# Substitutions in a minibinder against GreA

The target was the bacterial transcription elongation factor GreA, possibly represented by only one of its domains.

Target sequence: MAETVWLTEAGKTRLEDELQDLRTRRRPELHTRIQEATESGDISDNSEYEELKDEWASLEARIFELEQTLDRSAIIQREDGDDVVGLGSRVTLRSDDGEEETWVLVSPQEANSLDGTISTQSPVGQALVGCRAGDSATVRTPGGAMVYTVVAVA

Starting sequence of the 64-residue binder: MLTPEEKRRIIRVLVGFYSDGIPLLRSRLEEFLRKLSDEELEEALEELREDYPPDYKKYVRQAR

Folding the sequences together gives this model.
């Protein structure tokens, strides 16, 4: 069963831009390089051709992945007055050192390529979902537990 | 058992996953993980591989 991929508007645009760049620039460029390698007639240079083929496979896999993600995507909608951390929430965290940072919770497909976003499926995101301002979130890591205070939810 | 390079790579993978890109978490997590034994690091990496296969593949690629 295919699940909807919930994205921010900015995240969806970035994925669309990446797909467009792959389709209109990178794929044609790589096709040309492969064509040139084939037309040169240099049989002894099989390793270059194999590298180009591997690059092509990786590029096509990424294009397919982006197409599937965008086909299943929808823009996150938030209700007014929602003060519980969830998908699309803007959360201000305070560490035990007293430092504060603000992050937006997003789907895994959108996270990790942007400063300022946290995946809801990461250990940090899972610890935050369901919290309210004033709650503590504990992130368990192999090196120990890290505790954060949720200062604000918007 | 682990070379220094292999250990650094494992730590980068774990930091990427557990910090989720948050700068405040990254340096602190690195300190925590450097104190682990090679066996503890390998165990944590295997748990990531078993429990979060897509994330494992992603961060292994990024940690090169």
């Amino acid at each position: 069963m295919a699940e909807t991929v919930w994205l921010t508007e900015a995240g969806k645009t970035r994925l669309e831009d990446e797909l467009q760049d792959l389709r209109t620039r990178r794929r044609p460029e790589l096709h040309t390089r492969i064509q040139e390698a084939t037309e040169s007639g240099d049989i002894s240079d099989n390793s270059e051709y194999e590298e180009l083929k591997d690059e092509w496979a990786s590029l096509e896999a990424r294009i397919f992945e982006l197409e599937q993600t965008l086909d299943r995507s929808a823009i996150i909608q938030r209700e007014d007055g929602d003060d519980v951390v969830g998908l699309g929430s803007r959360v201000t965290l305070r560490s035990d050192d007293g430092e504060e940072e603000t992050w937006v919770l997003v789907s895994p497909q959108e996270a990790n390529s942007l400063d300022g976003t946290i995946s809801t499926q990461s250990p940090v995101g899972q610890a935050l979902v369901g919290c309210r301002a004033g709650d503590s979130a504990t992130v368990r890591t192999p090196g120990g537990a890290m505790v954060y205070t949720v200062v604000a939810v918007a | 058992m682990l070379t220094p390079e292999e250990k650094r790579r494992i730590i980068r993978v774990l930091v990427g996953f557990y910090s989720d890109g948050i700068p405040l978490l990254r340096s602190r997590l690195e300190e925590f993980l450097r104190k682990l034994s090679d066996e503890e690091l390998e165990e944590a990496l295997e748990e990531l591989r078993e429990d979060y296969p897509p994330d494992y593949k992603k961060y292994v690629r990024q940690a090169r």

The site comprised strands of the target and their neighboring loops. In the starting design, binder Phe17 and Tyr18, on the first helix, rested against target Pro123. The binder loop that followed ran past target Ser122, Ile118, Trp103 and Tyr148, and the second helix approached target Asp96 and the loop around target Pro142.

All structures and effects on binding described here came from computational prediction, not from laboratory measurement. Each variant was built from, and compared with, the best design so far, called the incumbent.

## 1. G21A/L36Y

For the G21A/L36Y variant, the predicted binding affinity declined. In the incumbent, binder Gly21 had only grazed target Trp103, while binder Leu36 lay against target Pro142. The variant could not be placed reliably on the target. Alanine restricts a loop more than glycine does, and tyrosine needs more room than leucine, so either substitution might have been responsible. The starting design remained the incumbent.

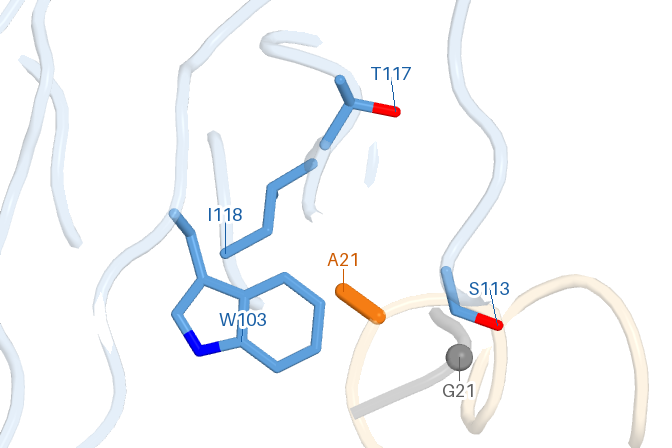
G21A is shown near target Trp103, Ser113, Thr117 and Ile118, with the old side chain gray, the new one orange and target residues blue. In every panel, a dashed line is a polar contact in that particular model; the text counts only contacts that most of the models share.

## 2. F17Y/F32R

With F17Y/F32R, the binder was predicted to bind more avidly. Binder Tyr17 kept the contact that phenylalanine had made with target Pro123. On the second helix, binder Phe32 had covered target Gly143, Gly144 and Met146. Arginine still touched Gly143 and Met146 and added a hydrogen bond to the backbone of target Ala145.

Exposed backbone carbonyls are good partners for arginine, which offered a plausible explanation, although the two substitutions were not separated. Both were carried forward.

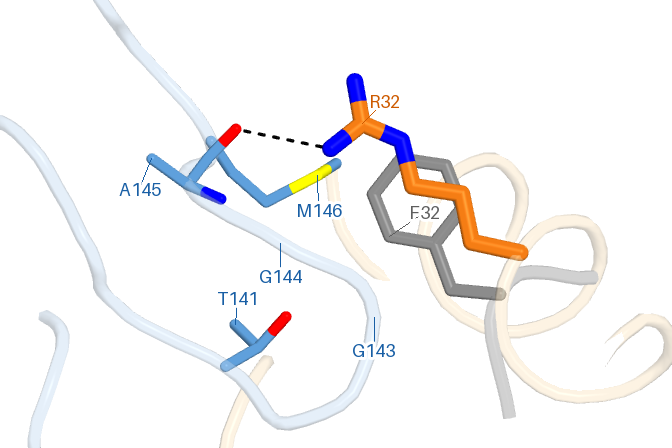
F32R is shown beside the target segment from Thr141 to Met146.

## 3. D20M/L24K/L33Y

The next variant modeled was D20M/L24K/L33Y, and it appeared to impair binding severely. Binder Asp20 had hydrogen-bonded to target Ser122 and the backbone of target Ser119. Binder Leu24 had lain along target Glu99 to Glu101, and binder Leu33 against target Pro142. No dependable complex emerged after all three were changed, so the damage could not be assigned to any one. The variant was discarded.

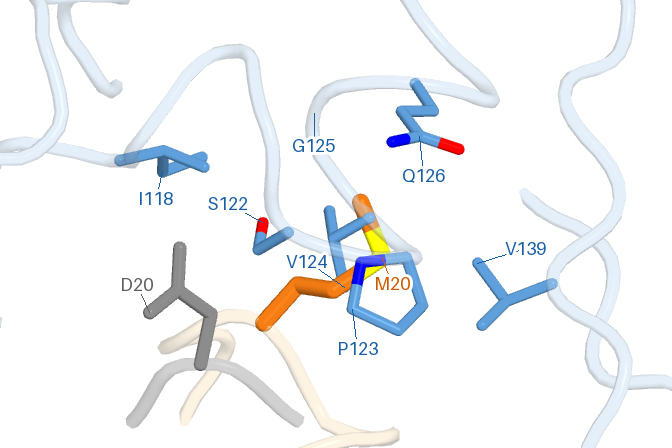
D20M is shown near target Ile118, Ser122, Pro123 and Val124, with the variant laid onto the earlier design's pose.

## 4. L33G

When L33G was made, predicted binding went down sharply. Binder Leu33, on the second helix, had supplied a nonpolar surface for target Pro142, and without it the binder's position became uncertain. Glycine removes the side chain and also tends to destabilize helices, so the loss may have reflected packing, folding or both. Leucine was retained.

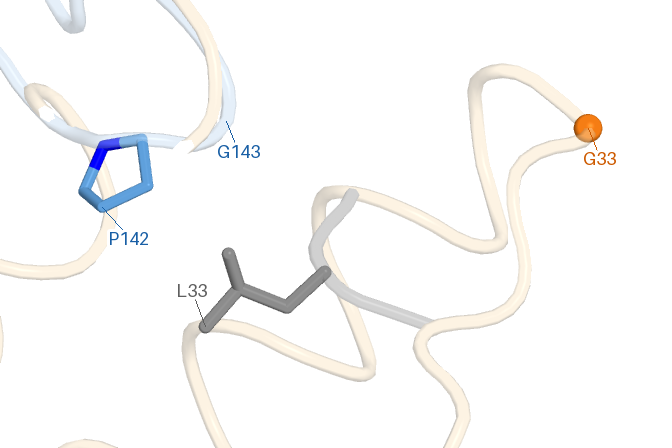
L33G is shown near target Pro142 and Gly143, with the variant superimposed on the earlier design's pose.

## 5. E5K

For the E5K variant, computed affinity stayed about level with the incumbent. Binder position 5, on the first helix, made no persistent target contact with either charge. A hydrogen bond appeared elsewhere, between binder Lys58 and the backbone of target Ala111, but brought no evident benefit. The incumbent was unchanged.

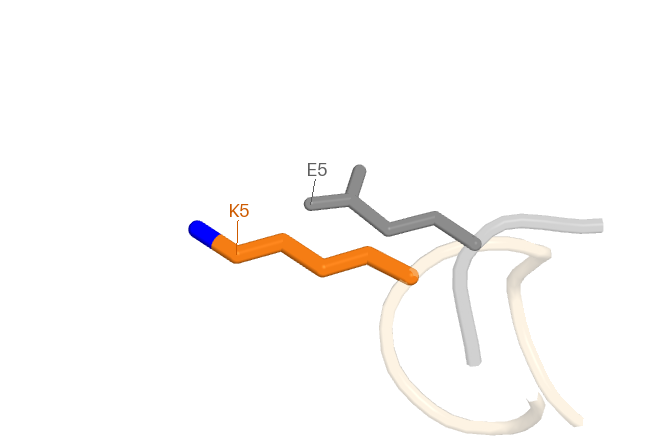
E5K is shown with no target residue close enough to be drawn.

## 6. L36Y

In summary, L36Y was a predicted setback. Binder Leu36 had touched target Pro142 from the loop after the second helix, whereas the tyrosine variant had no well-defined binding mode. The larger, more polar side chain perhaps fitted this spot poorly. Being harmful alone, it could also have contributed to the decline of variant 1. Leucine stayed.

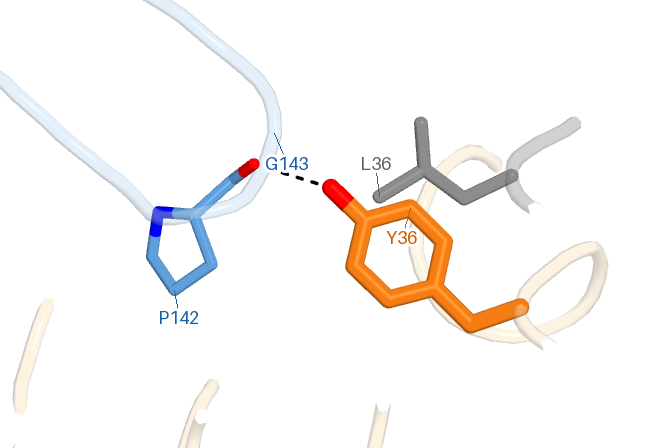
L36Y is shown beside target Pro142 and Gly143.

## 7. Y17D/D20A/L24T/L25K

For the Y17D/D20A/L24T/L25K variant, the predicted affinity declined steeply. These substitutions removed the binder's ring against target Pro123, the side chain that hydrogen-bonded to target Ser119 and Ser122, and much of the nonpolar bulk at position 24. They also put a charge where binder Leu25 had met target Met146 and Tyr148. The complex could no longer be modeled with confidence, possibly because so many contacts were disturbed together. None was kept.

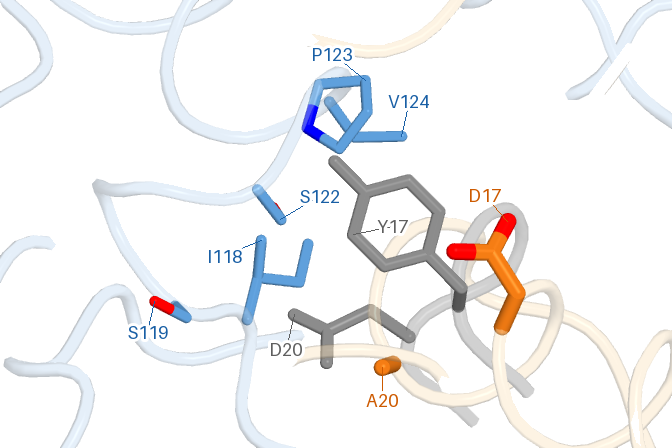
D20A and Y17D are shown near target Ile118, Ser119, Ser122, Pro123 and Val124.

## 8. L25I

With L25I, the binder was expected to bind more avidly. Binder Ile25 preserved leucine's contacts with target Met146 and Tyr148 and also reached target Val124. Next door, binder Leu24 gained contacts with target Leu93 and Ser95 and a backbone hydrogen bond to target Glu101, although binder Arg32 lost touch with target Met146.

Isoleucine has the same size as leucine but branches nearer the backbone and favors extended conformations. It may therefore have seated the loop better against the target's strands. This variant became the incumbent.

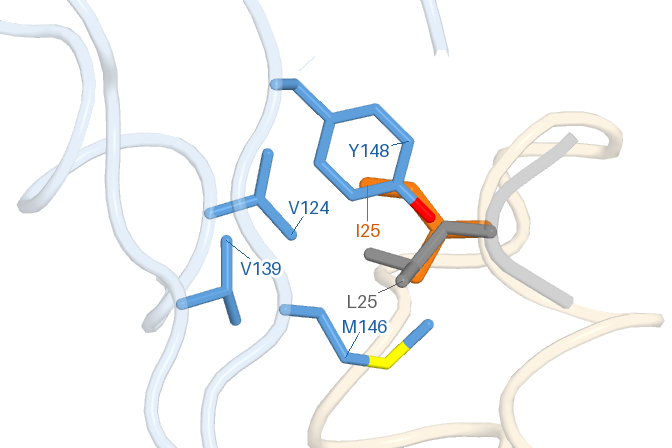
L25I is shown among target Val124, Val139, Met146 and Tyr148.

## 9. D20R

The substitution modeled here was D20R, and it appeared to weaken binding. Binder Arg20 still touched target Ser122 but lacked aspartate's hydrogen bonds to that residue and to the backbone of target Ser119. Binder Leu24 and Arg32 also lost hydrogen bonds, to target Glu101 and Gly143 respectively. Arginine seemingly gave up useful interactions without supplying replacements, and it was not adopted.

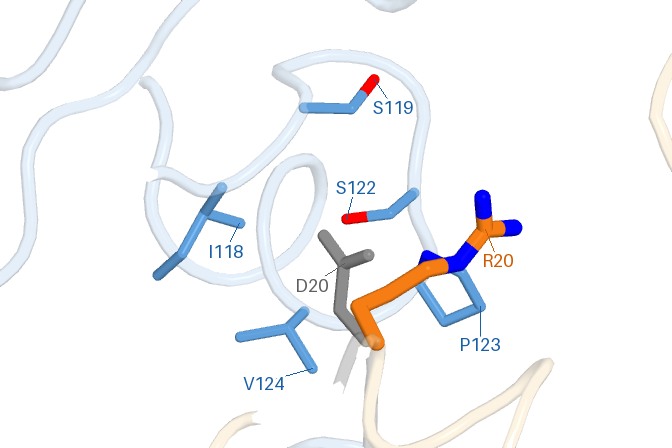
D20R is shown near target Ile118, Ser119 and Ser122.

## 10. I22P/P23Q/R32K

When I22P/P23Q/R32K was introduced, predicted binding dropped greatly. Binder Ile22 had contacted the nonpolar patch of target Trp103, Ile118 and Val124, with binder Pro23 also against Trp103. Binder Arg32 had hydrogen-bonded to the backbone at target Gly143 and Ala145.

No trustworthy arrangement was found for the variant. Shifting the proline could have reshaped the loop, and lysine is less able than arginine to bridge carbonyls, but neither explanation was tested alone. The incumbent stood.

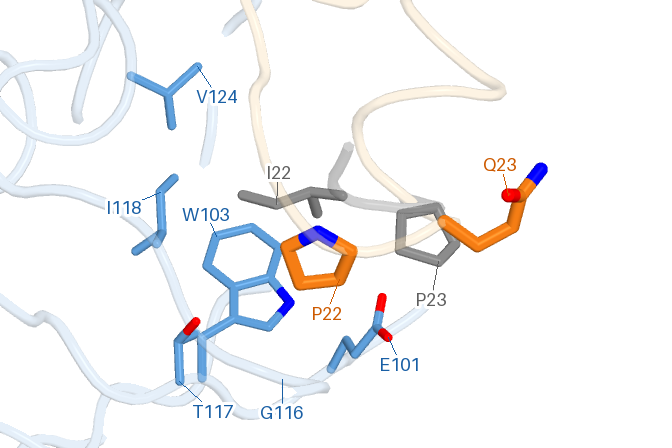
I22P and P23Q are shown near target Glu101, Trp103, Ile118 and Val124.

## 11. I22L/L24I/K57E

For the I22L/L24I/K57E variant, computed affinity rose relative to the incumbent. Binder Leu22 stayed against target Trp103 and Ile118 but left Val124. Binder Ile24 kept its contacts with target Glu101 and Tyr148, including the backbone hydrogen bond to Tyr148, and gained Trp103. It gave up target Leu93, Ser95 and Glu99 and the hydrogen bond to Glu101. Binder position 57 had no lasting contact before or after.

These mixed changes did not clearly explain the gain, and no substitution could be credited individually. All three were carried forward.

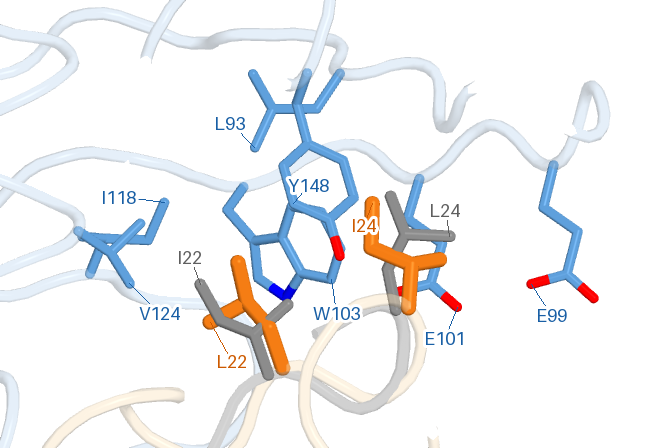
L24I and I22L are shown with target Leu93, Glu101, Trp103, Ile118 and Tyr148.

## 12. R28L/L29A/K58S

Overall, R28L/L29A/K58S was a setback in predicted binding. On the second helix, binder Arg28 had formed a salt bridge with target Asp96, whereas leucine lay against target Met146 and Tyr148. Shortening binder Leu29 to alanine kept target Met146 but lost Thr141, and binder Ser58 lacked lysine's marginal contact with target Asn112. Binder Leu33 also parted from target Pro142.

The new nonpolar contacts apparently did not repay the combined loss of charge pairing and packing. The variant was set aside.

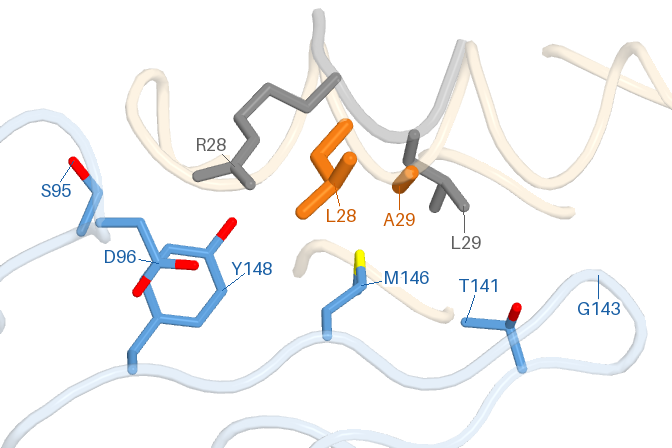
R28L and L29A are shown near target Asp96, Thr141, Met146 and Tyr148.

## 13. Y18W/L33S/D55Q

For the Y18W/L33S/D55Q variant, the modeled affinity fell markedly. Binder Tyr18 had spanned target Pro123, Thr141 and Pro142, binder Leu33 had also met Pro142, and binder Asp55 had no regular target partner. The variant's placement was unresolved. Serine at position 33 was suspect, since glycine there had also been damaging, but crowding by tryptophan remained possible. The incumbent was kept.

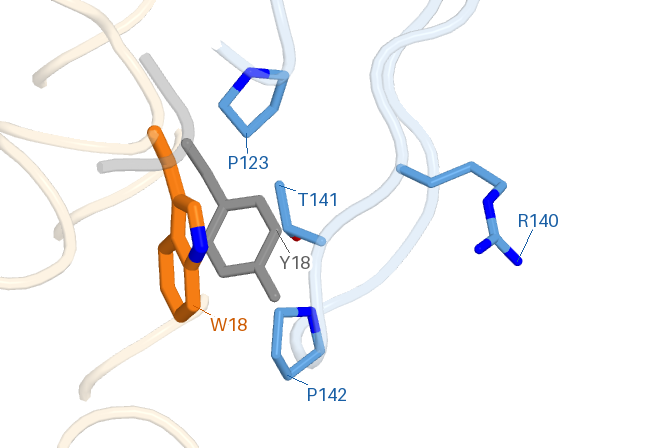
Y18W is shown beside target Pro123, Arg140, Thr141 and Pro142.

## 14. D20F

With D20F, the binder was predicted to hold the target more tightly. Binder Phe20 gave up aspartate's hydrogen bonds and its contact with target Val124. In exchange, it lay against target Ala111, Ser113, Ile118, Ser119 and Ser122, and made a backbone hydrogen bond to Ser113.

Arginine had lost the same hydrogen bonds without extending the contact surface. A flat ring could apparently cover enough of these mostly small residues to outweigh that loss, while also avoiding the cost of burying a charge. Phe20 entered the incumbent.

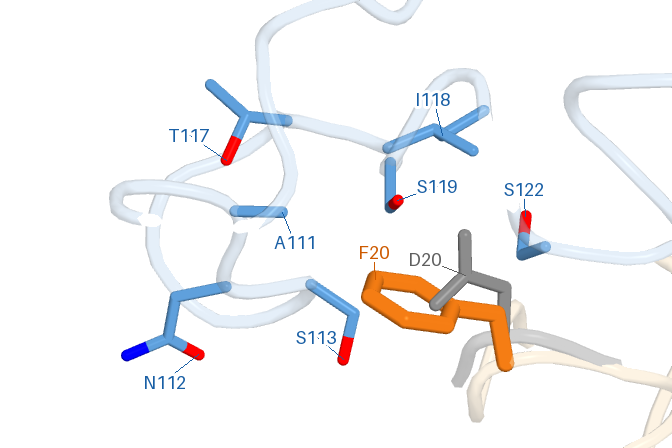
D20F is shown among target Ala111, Ser113, Ile118, Ser119 and Ser122.

## 15. I25Y

In this case I25Y was modeled, and it appeared to impair binding greatly. Binder Tyr25 retained target Met146 and Tyr148 but exchanged Val124 for Ser95 and Val147, hydrogen-bonding to the backbone of the latter. Elsewhere, binder Phe20 lost its hydrogen bond to target Ser113, and binder Ile24 lost target Arg94 and Glu99.

The ring was probably too large for the space that leucine and isoleucine had occupied, and may have displaced the loop despite its new contacts. Isoleucine was retained.

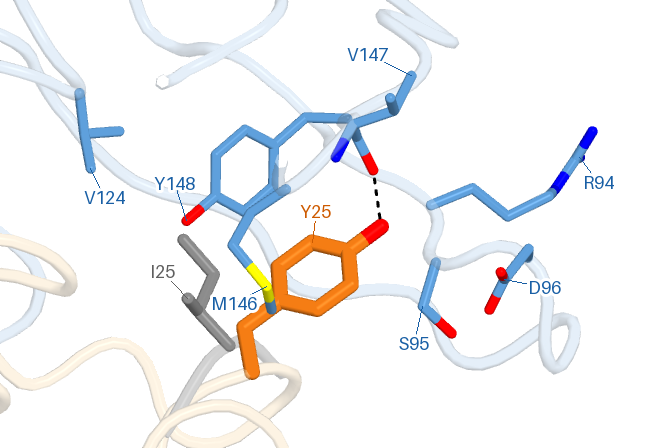
I25Y is shown near target Ser95, Val124, Met146, Val147 and Tyr148.

## 16. E5K/R28K

When E5K/R28K was made, predicted binding stayed essentially put. Binder Lys28 reproduced the salt bridges that arginine by then formed with target Asp96 and Asp97, and binder position 5 again stayed clear of the target. Either positive side chain seemed adequate for this acidic loop. The incumbent was not replaced.

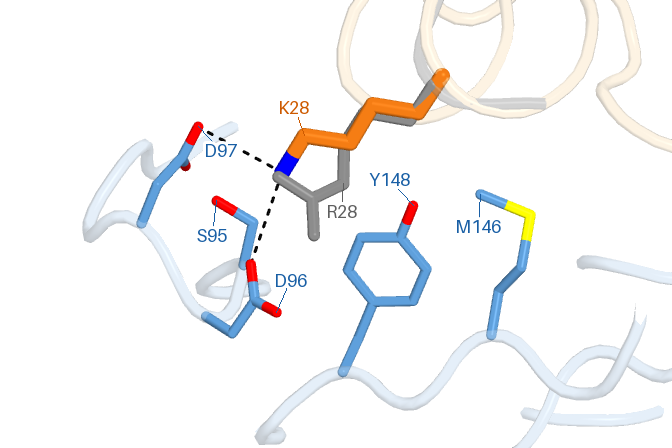
R28K is shown beside target Ser95, Asp96 and Asp97.

## 17. F20W/P23K/Y52H/R64Q

For the F20W/P23K/Y52H/R64Q variant, predicted affinity rose above that of the incumbent. Binder Trp20 covered the same residues as phenylalanine and extended to target Trp103. A hydrogen bond to the backbone of target Thr117 replaced the one to Ser113. Binder Lys23 traded proline's contacts with target Glu101 and Trp103 for a backbone hydrogen bond to Glu101. Binder positions 52 and 64 remained outside the interface, and binder Ile25 lost its contact with target Val124.

Tryptophan offers a broader ring and an NH donor, and replacing proline frees a backbone NH. Either could have helped, but their effects were not isolated. All four substitutions were carried forward.

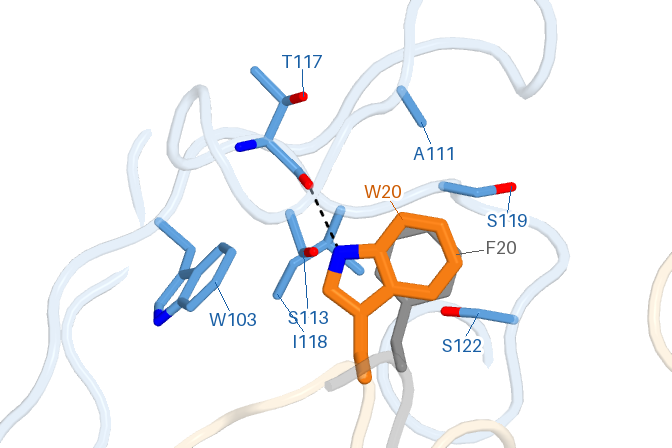
F20W is shown with target Trp103, Ala111, Ser113, Thr117, Ile118, Ser119 and Ser122.

## 18. K23N/I24Y/L36F

In summary, K23N/I24Y/L36F was a large predicted setback. Binder Asn23 kept the backbone hydrogen bond to target Glu101, and binder Phe36 still touched target Pro142. Binder Tyr24 reached target Asp97 and hydrogen-bonded to Asp96, but lost isoleucine's contacts with target Leu93, Glu99 and Glu101 and its backbone hydrogen bonds to Glu101 and Tyr148. Binder Arg28 also lost its salt bridge to target Asp97, and binder Arg32 its hydrogen bond to target Ala145.

These changes pointed toward position 24, although the other substitutions could not be excluded. The variant was rejected.

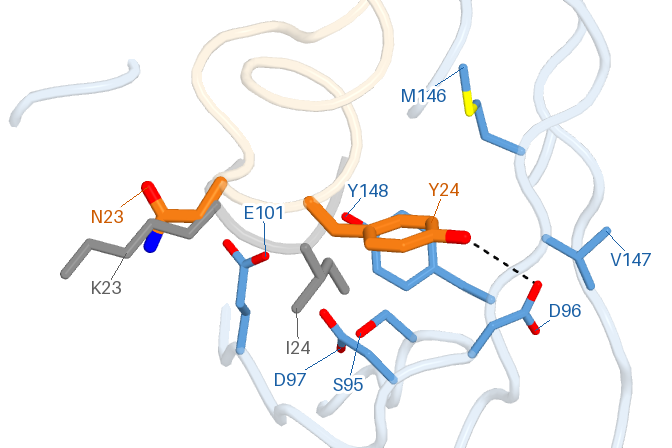
I24Y and K23N are shown near target Ser95, Asp96, Asp97, Glu101 and Tyr148.

## The resulting design

Variant 17 was the best overall, with a confidently modeled interface and far better predicted binding than the starting design. Its accumulated substitutions were F17Y/D20W/I22L/P23K/L24I/L25I/F32R/Y52H/K57E/R64Q.

Final sequence: MLTPEEKRRIIRVLVGYYSWGLKIIRSRLEERLRKLSDEELEEALEELREDHPPDYEKYVRQAQ

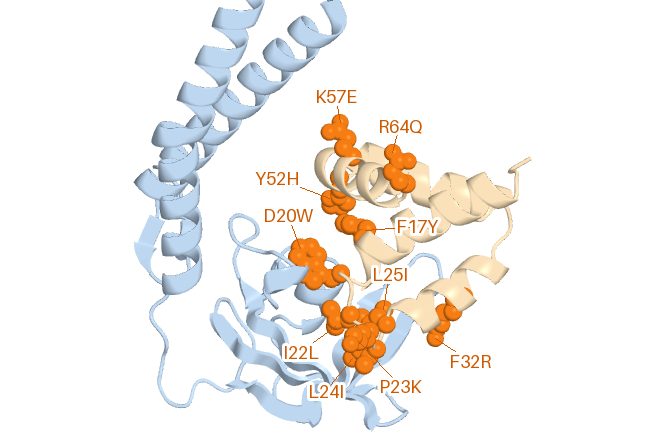
The whole final complex is shown with the target pale blue, the binder pale orange and side chains that differ from the start as orange spheres.

## What the predictions favored

Much of the interface was carried by binder positions 20 to 25. The predictions favored an aromatic ring at 20, over the target surface around Ser113, Ile118 and Ser119. They favored medium-sized aliphatic side chains at 22, against target Trp103 and Ile118, and at 24 and 25, beside target Tyr148, with isoleucine preferred at 25. In the best design, the loop's backbone also hydrogen-bonded to target Glu101 and Tyr148.

Around this loop, the favored design had tyrosines at binder positions 17 and 18 against target Pro123, and leucines at 29, 33 and 36 along target Met146, Thr141 and Pro142. Either arginine or lysine at binder position 28 suited target Asp96 and Asp97, while binder Arg32 supplied hydrogen bonds to the backbone of target Gly143 and Ala145.

The clearest substitutions to avoid, each unfavorable on its own in the predictions, were arginine at binder position 20, tyrosine at 25 or 36, and glycine at 33. Tyrosine at 24 and loss of the positive charge at 28 were also suspect, though seen only in combinations.